# Designing a minibinder for a charged β-sheet on a Nitriliruptor thioesterase

An exposed β-sheet poses an awkward chemical problem. At this site on a thioesterase family protein from Nitriliruptor, acidic, basic and hydrophobic side chains sit close together. A binder has to cover the nonpolar ones while compensating the charged ones for the water they lose.

Target sequence: MRPGPPRGDSTSIELTVTPDHAAHIVPGAPALCTAPALLQAAEGLARQLLTPHLEAGEVAAAVKVDVTIRSPLPVGTALTLTATVASVTHNQLVCEVLARRDGAIAARGSVEHRVVDGRVYADEIAAVSPTVAG

Starting minibinder, 69 residues: GKMSKEEFAEAARKAFDENPGSKSAAFNKVLEIAKENGLQSEETVDEIFAESIAKDPDEIIKLLVEAAQ

Predicted structure:
Amino acid sequence: MRPGPPRGDSTSIELTVTPDHAAHIVPGAPALCTAPALLQAAEGLARQLLTPHLEAGEVAAAVKVDVTIRSPLPVGTALTLTATVASVTHNQLVCEVLARRDGAIAARGSVEHRVVDGRVYADEIAAVSPTVAG
Amino acid sequence: GKMSKEEFAEAARKAFDENPGSKSAAFNKVLEIAKENGLQSEETVDEIFAESIAKDPDEIIKLLVEAAQ
């Protein structure tokens, strides 16, 4: 990426927790947003910042994603997720993601994407693929 | 006991050094330290983090120390 998104660039989405994002933890209580569902949303939002900066033939892979949920997020909870560029190089983007409910941070995350030339990455994939004929 | 501002700055710096790929992970550690020592509210730490995502760790640590009681 030359240039990548500048540090401080951000994007947001609004997300309402649905049953598809949730699991029951306490019998008789509402289902709660799962960490995997929030992690997937965070990765996708960070990718939205990255994608316009990919040069022709470049691809991106998430290589590290973390999420911390600080309070329960029941089905029906309205969240605003914001991804912000924390650091950027020609081949790496790190975004910090904040999930807010009513302005208060309910979850935090970090997403690291690696940017590589697609032909190079295709060769890497072929090298580790079990069906390669010699 | 109460942690000095200098001790808090050193602990915060260690948290960032141990978590170079995740400011969120570093801030989770800083939040634990601040709460255990009565130095800052969770809301104050969250506001600093949200406003400081694009800043270098040294700048973030200065803001955290300035906000400490």

All structures and binding effects described here are computed, and none has been measured. Each step mutates the best design so far, called the template, and is compared with it. Mutations always refer to the binder.

## Helix 2 and the binder's loops

Step 1 combines N28Y in helix 2 with I53L and K55E in the loop after helix 3, and ranks far worse. In the template, Asn28 hydrogen-bonds to target Thr68 and Arg108, Ile53 rests on target Thr84, Ala86, Glu96 and Leu98, and Lys55 grazes target Arg7. The variant cannot be placed reliably. Tyrosine may be too bulky for the asparagine's polar niche, but the mutations cannot be judged separately.

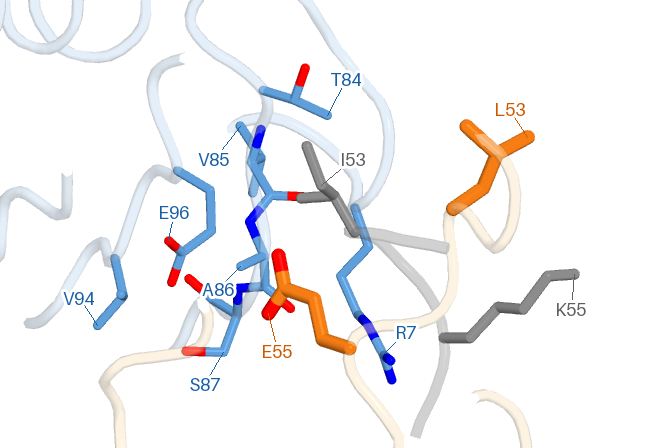
I53L and K55E overlaid on the template's pose near target Arg7, Thr84, Ala86 and Glu96, with old side chains gray, new ones orange and target residues blue. Here and below, any dashes link polar atoms that lie close in one sampled model; the discussion ignores those that don't recur across predictions.

Step 2 pairs G21K, in the loop before helix 2, with F27Y in that helix. They are predicted to be tolerated, with no real change in rank. Lys21 keeps glycine's backbone hydrogen bond to target Ser110 and adds a salt bridge to target Glu112. Tyr27 lies against target Arg108, which phenylalanine only brushed. These additions may be too exposed to water to contribute much, and neither is kept.

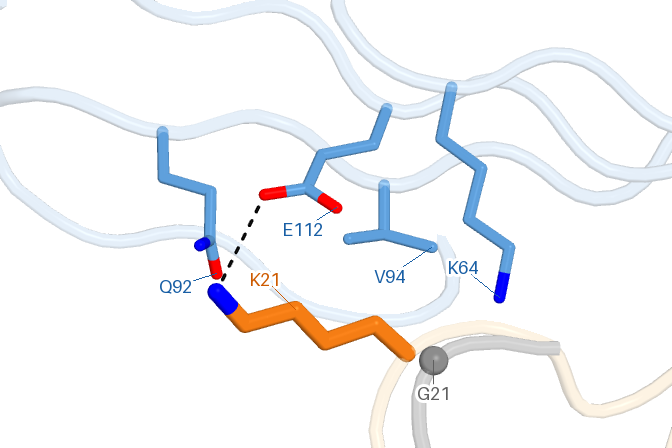
G21K beside target Lys64, Gln92, Val94 and Glu112.

With S24N in helix 2 and the loop mutation K55S, step 3 is predicted to bind far more tightly. Ser24 hydrogen-bonded to target Glu96 and the backbone of target Gly109. Asn24 retains the backbone bond to Glu96 and now hydrogen-bonds to target Asp66, Thr68 and Arg108. Its longer side chain ends in an amide that both donates and accepts, which suits such mixed partners. Position 55 hardly meets target Arg7 either way, so Asn24 is the likelier cause, though it is not tested alone. Both mutations enter the template.

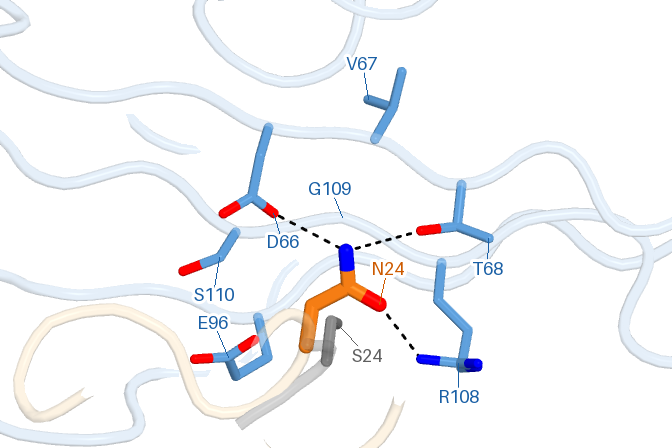
S24N among target Asp66, Thr68, Glu96, Arg108 and Gly109.

Step 4, G21T alone, is predicted to be advantageous and is carried forward. The backbone bond to target Ser110 persists, while the new side chain fits against target Val94 and Glu112 and hydrogen-bonds to the latter. Threonine's methyl and hydroxyl plausibly match this partly nonpolar, partly charged spot.

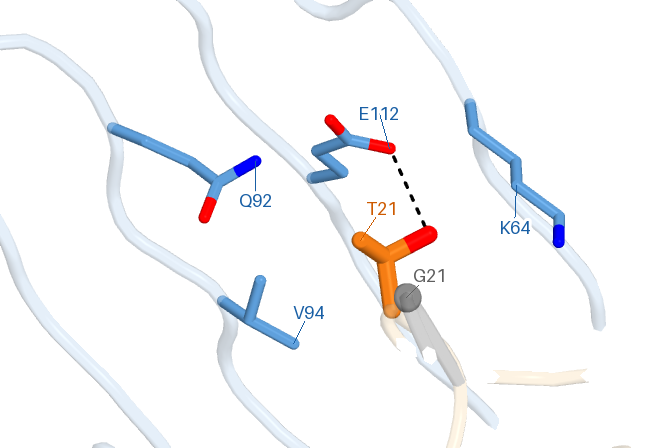
G21T facing target Gln92, Val94 and Glu112.

## Helix 3 and its neighbours

Step 5 puts E42W into helix 3 and ranks worse. Glu42 lay against target Arg70 and formed a salt bridge with it, whereas tryptophan makes only glancing contact. The ring apparently fails to make up for the lost charge pair. Elsewhere, hydrogen bonding to target Ser110 shifts from binder Thr21 to Ser22 and Asn24.

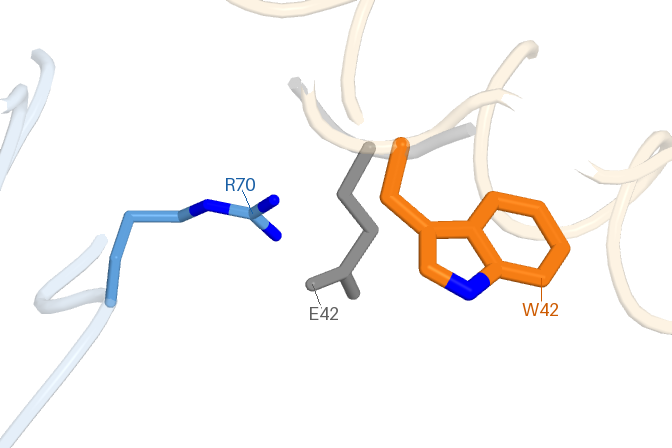
E42W next to target Arg70.

E42R and F49A, both in helix 3, make step 6 less likely to bind, by the model. Arg42 still touches target Arg70, but now sets positive charge against positive. Phe49 covered target Glu96, Leu98 and Arg108, while alanine scarcely reaches Arg108, and binder Ile53 loses contact with target Ala86. Repulsion and lost packing could each contribute.

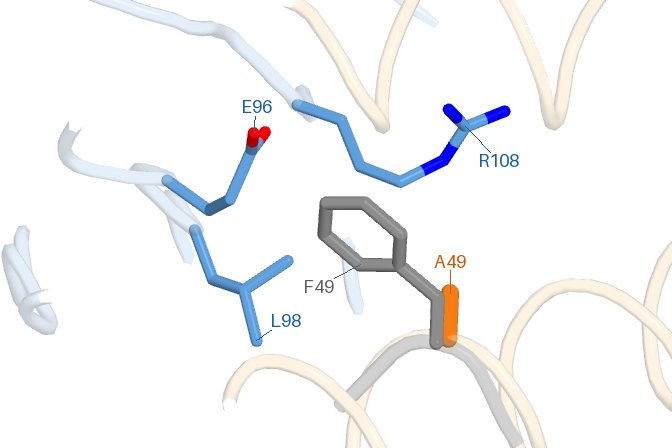
F49A over target Glu96, Leu98 and Arg108.

Step 7 brings together L31R in helix 2, A50G in helix 3 and A54M in the following loop, and is predicted to be severely damaging. Leu31 sat at the fringe of target Arg70 and Arg108, Ala50 skimmed target Leu98, Arg100 and Ile105, and Ala54 held target Arg7 through packing and a backbone hydrogen bond. No dependable complex emerges. Possible causes include an arginine placed near other arginines, a helix loosened by glycine, and crowding by methionine.

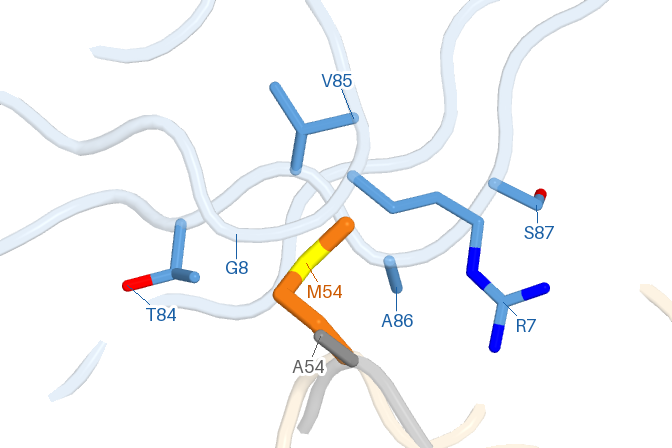
A54M superimposed on the template's pose near target Arg7, Gly8, Thr84 and Ala86.

Step 8, carrying N28S, I53M and A54H, ranks far worse. Ser28 still hydrogen-bonds to target Thr68 and Arg108 but no longer packs against Thr68. Met53 keeps target Thr84 and Glu96 and loses Ala86. His54 retains the backbone bond to target Arg7 while its packing moves to Gly8. These modest changes suggest a poorer fit, but do not fully explain so large a drop.

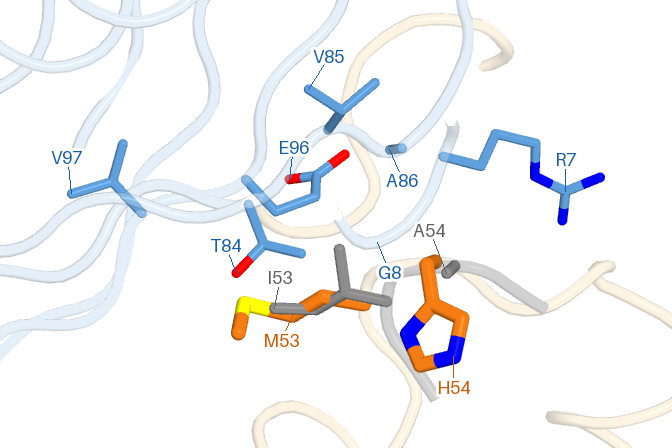
I53M and A54H near target Arg7, Gly8, Thr84, Ala86 and Glu96.

The single helix 3 mutation D46I, in step 9, is predicted to bind far more weakly. Asp46 formed salt bridges with target Arg70 and Arg108 and leaned on target Ile105. With isoleucine, the model finds no convincing bound arrangement. The carboxylate is probably what makes covering these arginines favorable, a job that hydrocarbon cannot do.

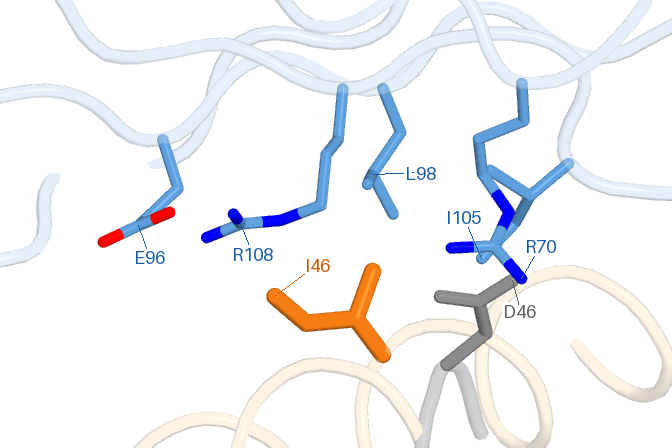
D46I with target Arg70, Leu98, Ile105 and Arg108.

## The helices across the sheet

Step 10 introduces T21D, L31D and Q40M, and ranks better, so all three join the template. In helix 2, Asp31 replaces a marginal leucine contact with a salt bridge to target Arg70, and binder Asp46 gains packing against target Arg108. Asp21 hydrogen-bonds to target Gln92, but gives up threonine's hydrogen bonds and its contact with target Val94, and sits near the like-charged target Glu112. Binder Lys23 and Lys35 also approach target Arg7 and Arg70, respectively. Loop position 40 makes no lasting contact before or after. The new salt bridge is an appealing explanation, although its share is unknown.

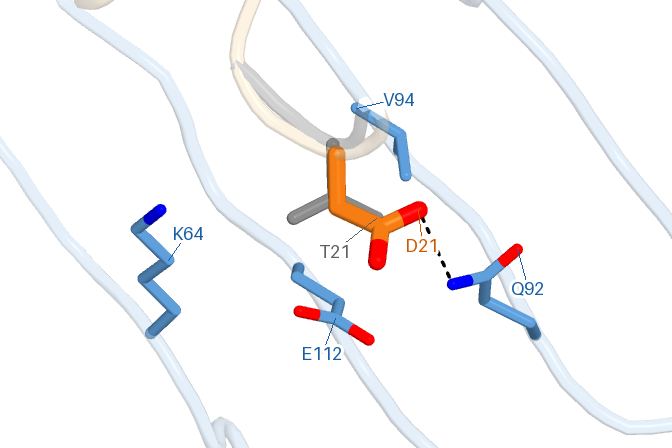
T21D beside target Lys64, Gln92, Val94 and Glu112.

In step 11, the helix 3 pair E47Q and F49I is predicted to be strongly damaging. Position 47 loses only a faint contact with target Ile105. Ile49 still meets target Leu98 and Arg108 but not Glu96. Binder Asp31 switches from target Arg70 to Arg108, and binder Asp21 and Asn24 each lose hydrogen bonding, though new bonds form to target Ser110. A flat ring may span this surface better than a branched side chain. However, the Ala49 variant fell less against its own template, so E47Q or the changed background may matter too.

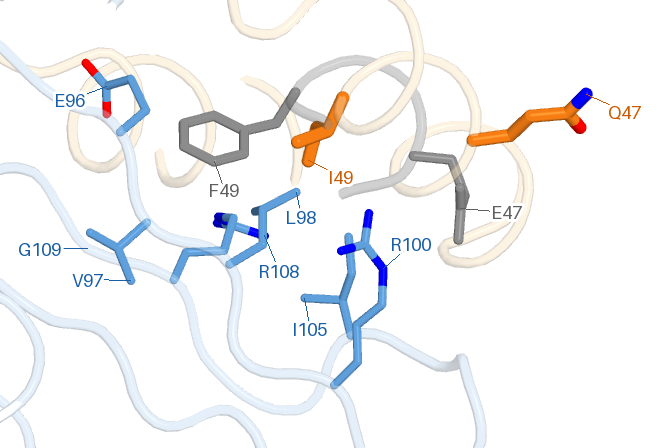
F49I and E47Q opposite target Glu96, Leu98, Ile105 and Arg108.

Step 12 changes helix 2 with A25V and D31E, and is predicted to bind more weakly. Val25 presses on target Asp66, which alanine hardly reached, and Glu31 pairs with target Arg108 as well as Arg70. Meanwhile, packing is lost between binder Asn28 and target Thr68, and between binder Asp46 and target Arg108. The larger side chains may gain their contacts at their neighbours' expense.

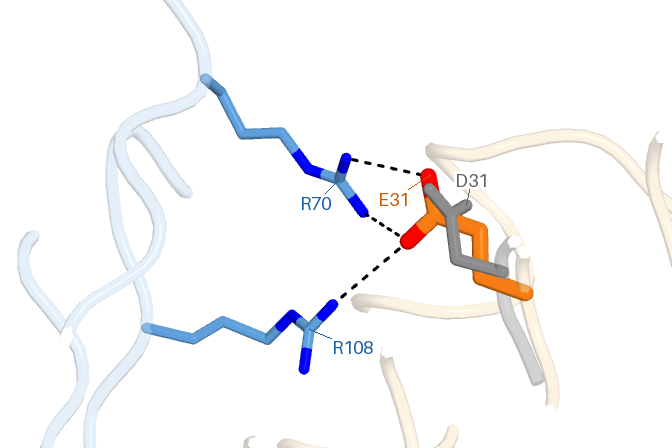
D31E alongside target Arg70 and Arg108.

D21P, N28K and A54E make up step 13, which ranks far worse. Pro21 touches target Glu112 but has no hydrogen bond to target Gln92. Lys28 leaves target Thr68 and Arg108 for a salt bridge with Asp66 and a bond to the Val67 backbone. Glu54 keeps alanine's contacts with target Arg7 and adds Gly8. Binder Asn24 loses its backbone hydrogen bonds with target Glu96 and Arg108, so a disturbed polar network may outweigh the new charge pair.

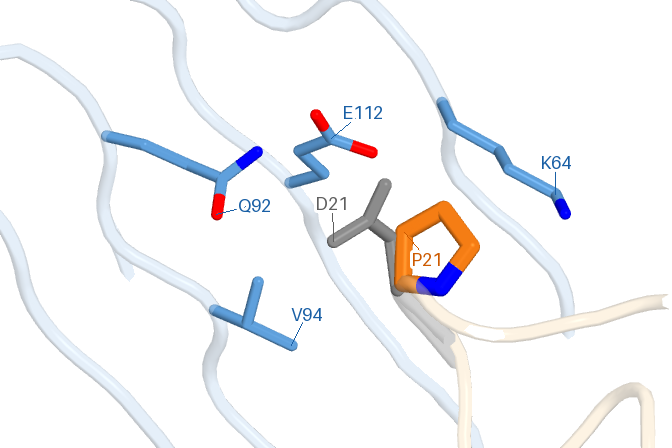
D21P near target Gln92, Val94 and Glu112.

Step 14 tries S22Y, N24I and I53K, and the model finds it far less likely to bind. In the template, loop residue Ser22 hydrogen-bonds to target Asp66, Asn24 links several target strands, and Ile53 covers target Thr84, Ala86 and Glu96. The variant's placement is too uncertain to read contacts from. Isoleucine cannot reproduce the amide's hydrogen bonds, though tyrosine's bulk and lysine's charge could also interfere.

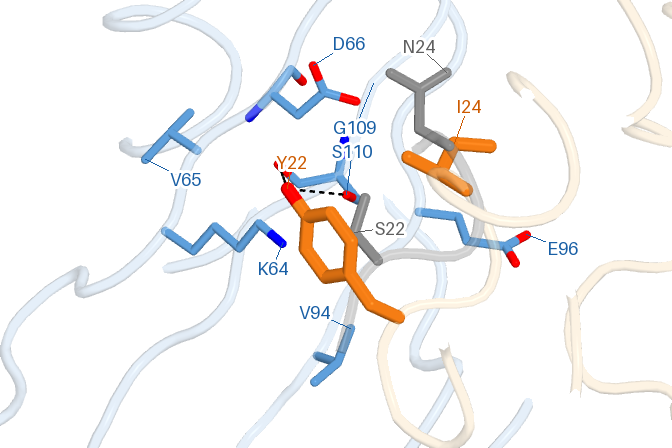
N24I and S22Y among target Lys64, Asp66, Glu96, Gly109 and Ser110.

Step 15 shortens a helix 3 acid with E42D and ranks about the same, so the template keeps Glu42. Aspartate preserves the salt bridge and packing with target Arg70, although binder Asp46 loses its packing against target Arg108. Read alongside the tryptophan and arginine variants, this suggests that charge matters more than length here.

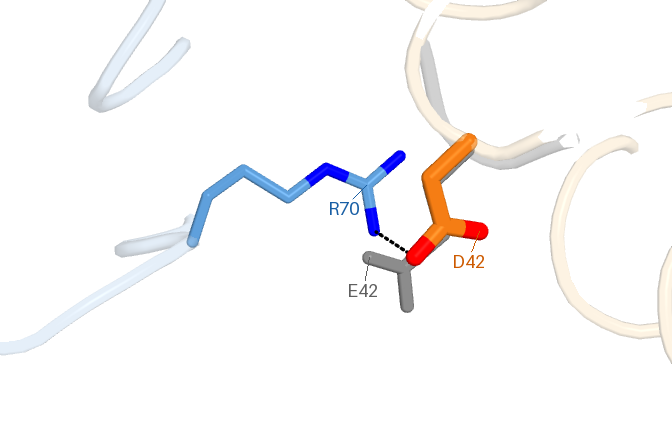
E42D next to target Arg70.

For step 16, N28S and A50P, the prediction is weaker binding. Ser28 keeps a hydrogen bond to target Arg108 but loses Thr68 entirely. Pro50 contacts target Leu98, as alanine does in this template, yet proline lacks the backbone NH that a helix normally uses. Binder Asp21 also moves from target Gln92 to Ser110, and binder Asp31 from target Arg70 to Arg108. Either serine's shorter reach or strain in helix 3 could be responsible.

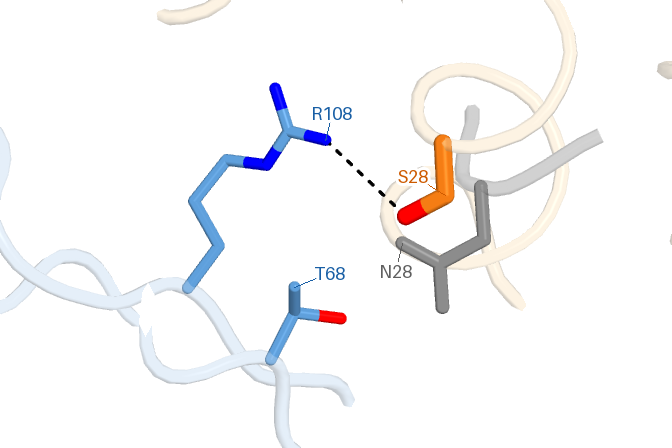
N28S facing target Thr68 and Arg108.

## Around the loop after helix 3

Step 17 combines F49R with A54W and is predicted to be highly damaging. Phe49 lay across target Glu96, Leu98 and Arg108, and Ala54 nestled against target Arg7. The variant has no trustworthy docked structure. Arginine would bring positive charge close to target Arg108, and tryptophan may not fit where a methyl group sat.

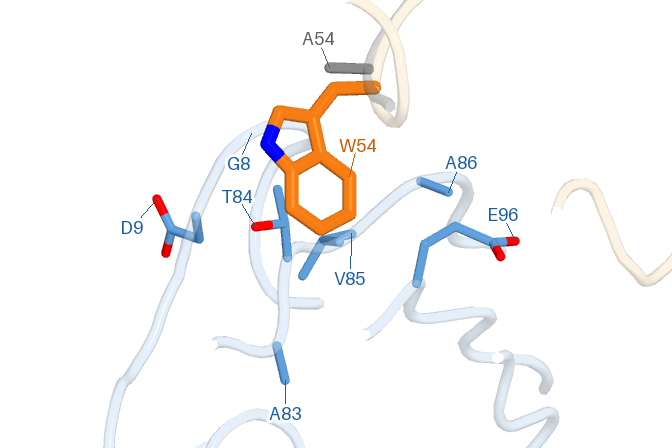
A54W overlaid on the template's pose near target Gly8, Thr84, Val85 and Ala86.

Step 18 restores two starting residues with D21G and D31L and adds I53E; it ranks far worse. The mutations remove the side chains that bonded to target Gln92 and Arg70, and put an acid where Ile53 touched target Glu96. The model cannot settle on a binding mode. Since Gly21 and Leu31 both occur in earlier templates, Glu53 is the main suspect, perhaps through repulsion from Glu96.

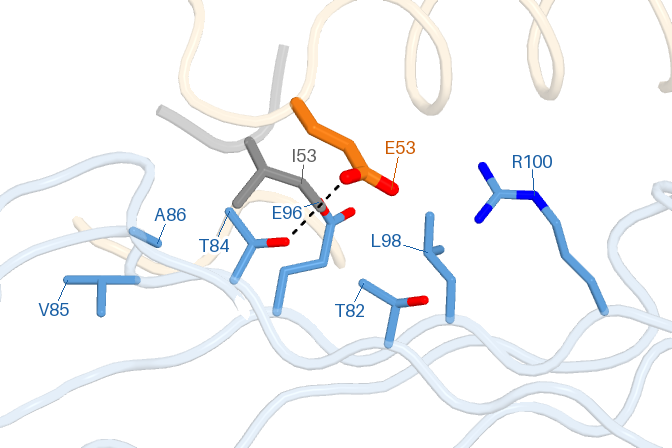
I53E over target Thr84, Ala86, Glu96 and Leu98.

## The interface as a whole

The best design is the template from step 10, which ranks far better than the start and has a confidently predicted interface. It differs from the starting sequence by G21D, S24N, L31D, Q40M and K55S.

Final sequence: GKMSKEEFAEAARKAFDENPDSKNAAFNKVDEIAKENGLMSEETVDEIFAESIASDPDEIIKLLVEAAQ

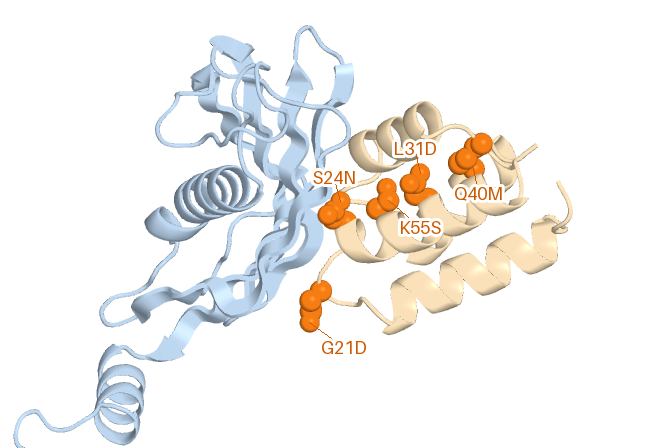
The whole final complex, with the target pale blue, the binder pale orange and side chains that differ from the start as orange spheres.

The predictions favor acids facing target Arg70 and Arg108. Binder Asp46 has the strongest support, position 42 accepts either glutamate or aspartate, and Asp31 belongs to a favorable combination. On helix 2 they favor asparagines at 24 and 28, whose amides together engage target Asp66, Thr68 and Arg108. At binder position 21, threonine outranks glycine, while aspartate is supported only as part of a group.

For packing, the predictions favor keeping the binder's aromatic Phe49, aliphatic Ile53 and small Ala50 and Ala54, although that evidence comes entirely from combined mutations. They disfavor replacing the acids at 42 and 46 with hydrophobic residues and, less certainly, placing like charges near target Arg70, Arg108 or Glu96, or putting glycine or proline in helix 3. An extra salt bridge does not by itself ensure a better rank: the favored designs add contacts while keeping the central hydrogen bonding and packing in place.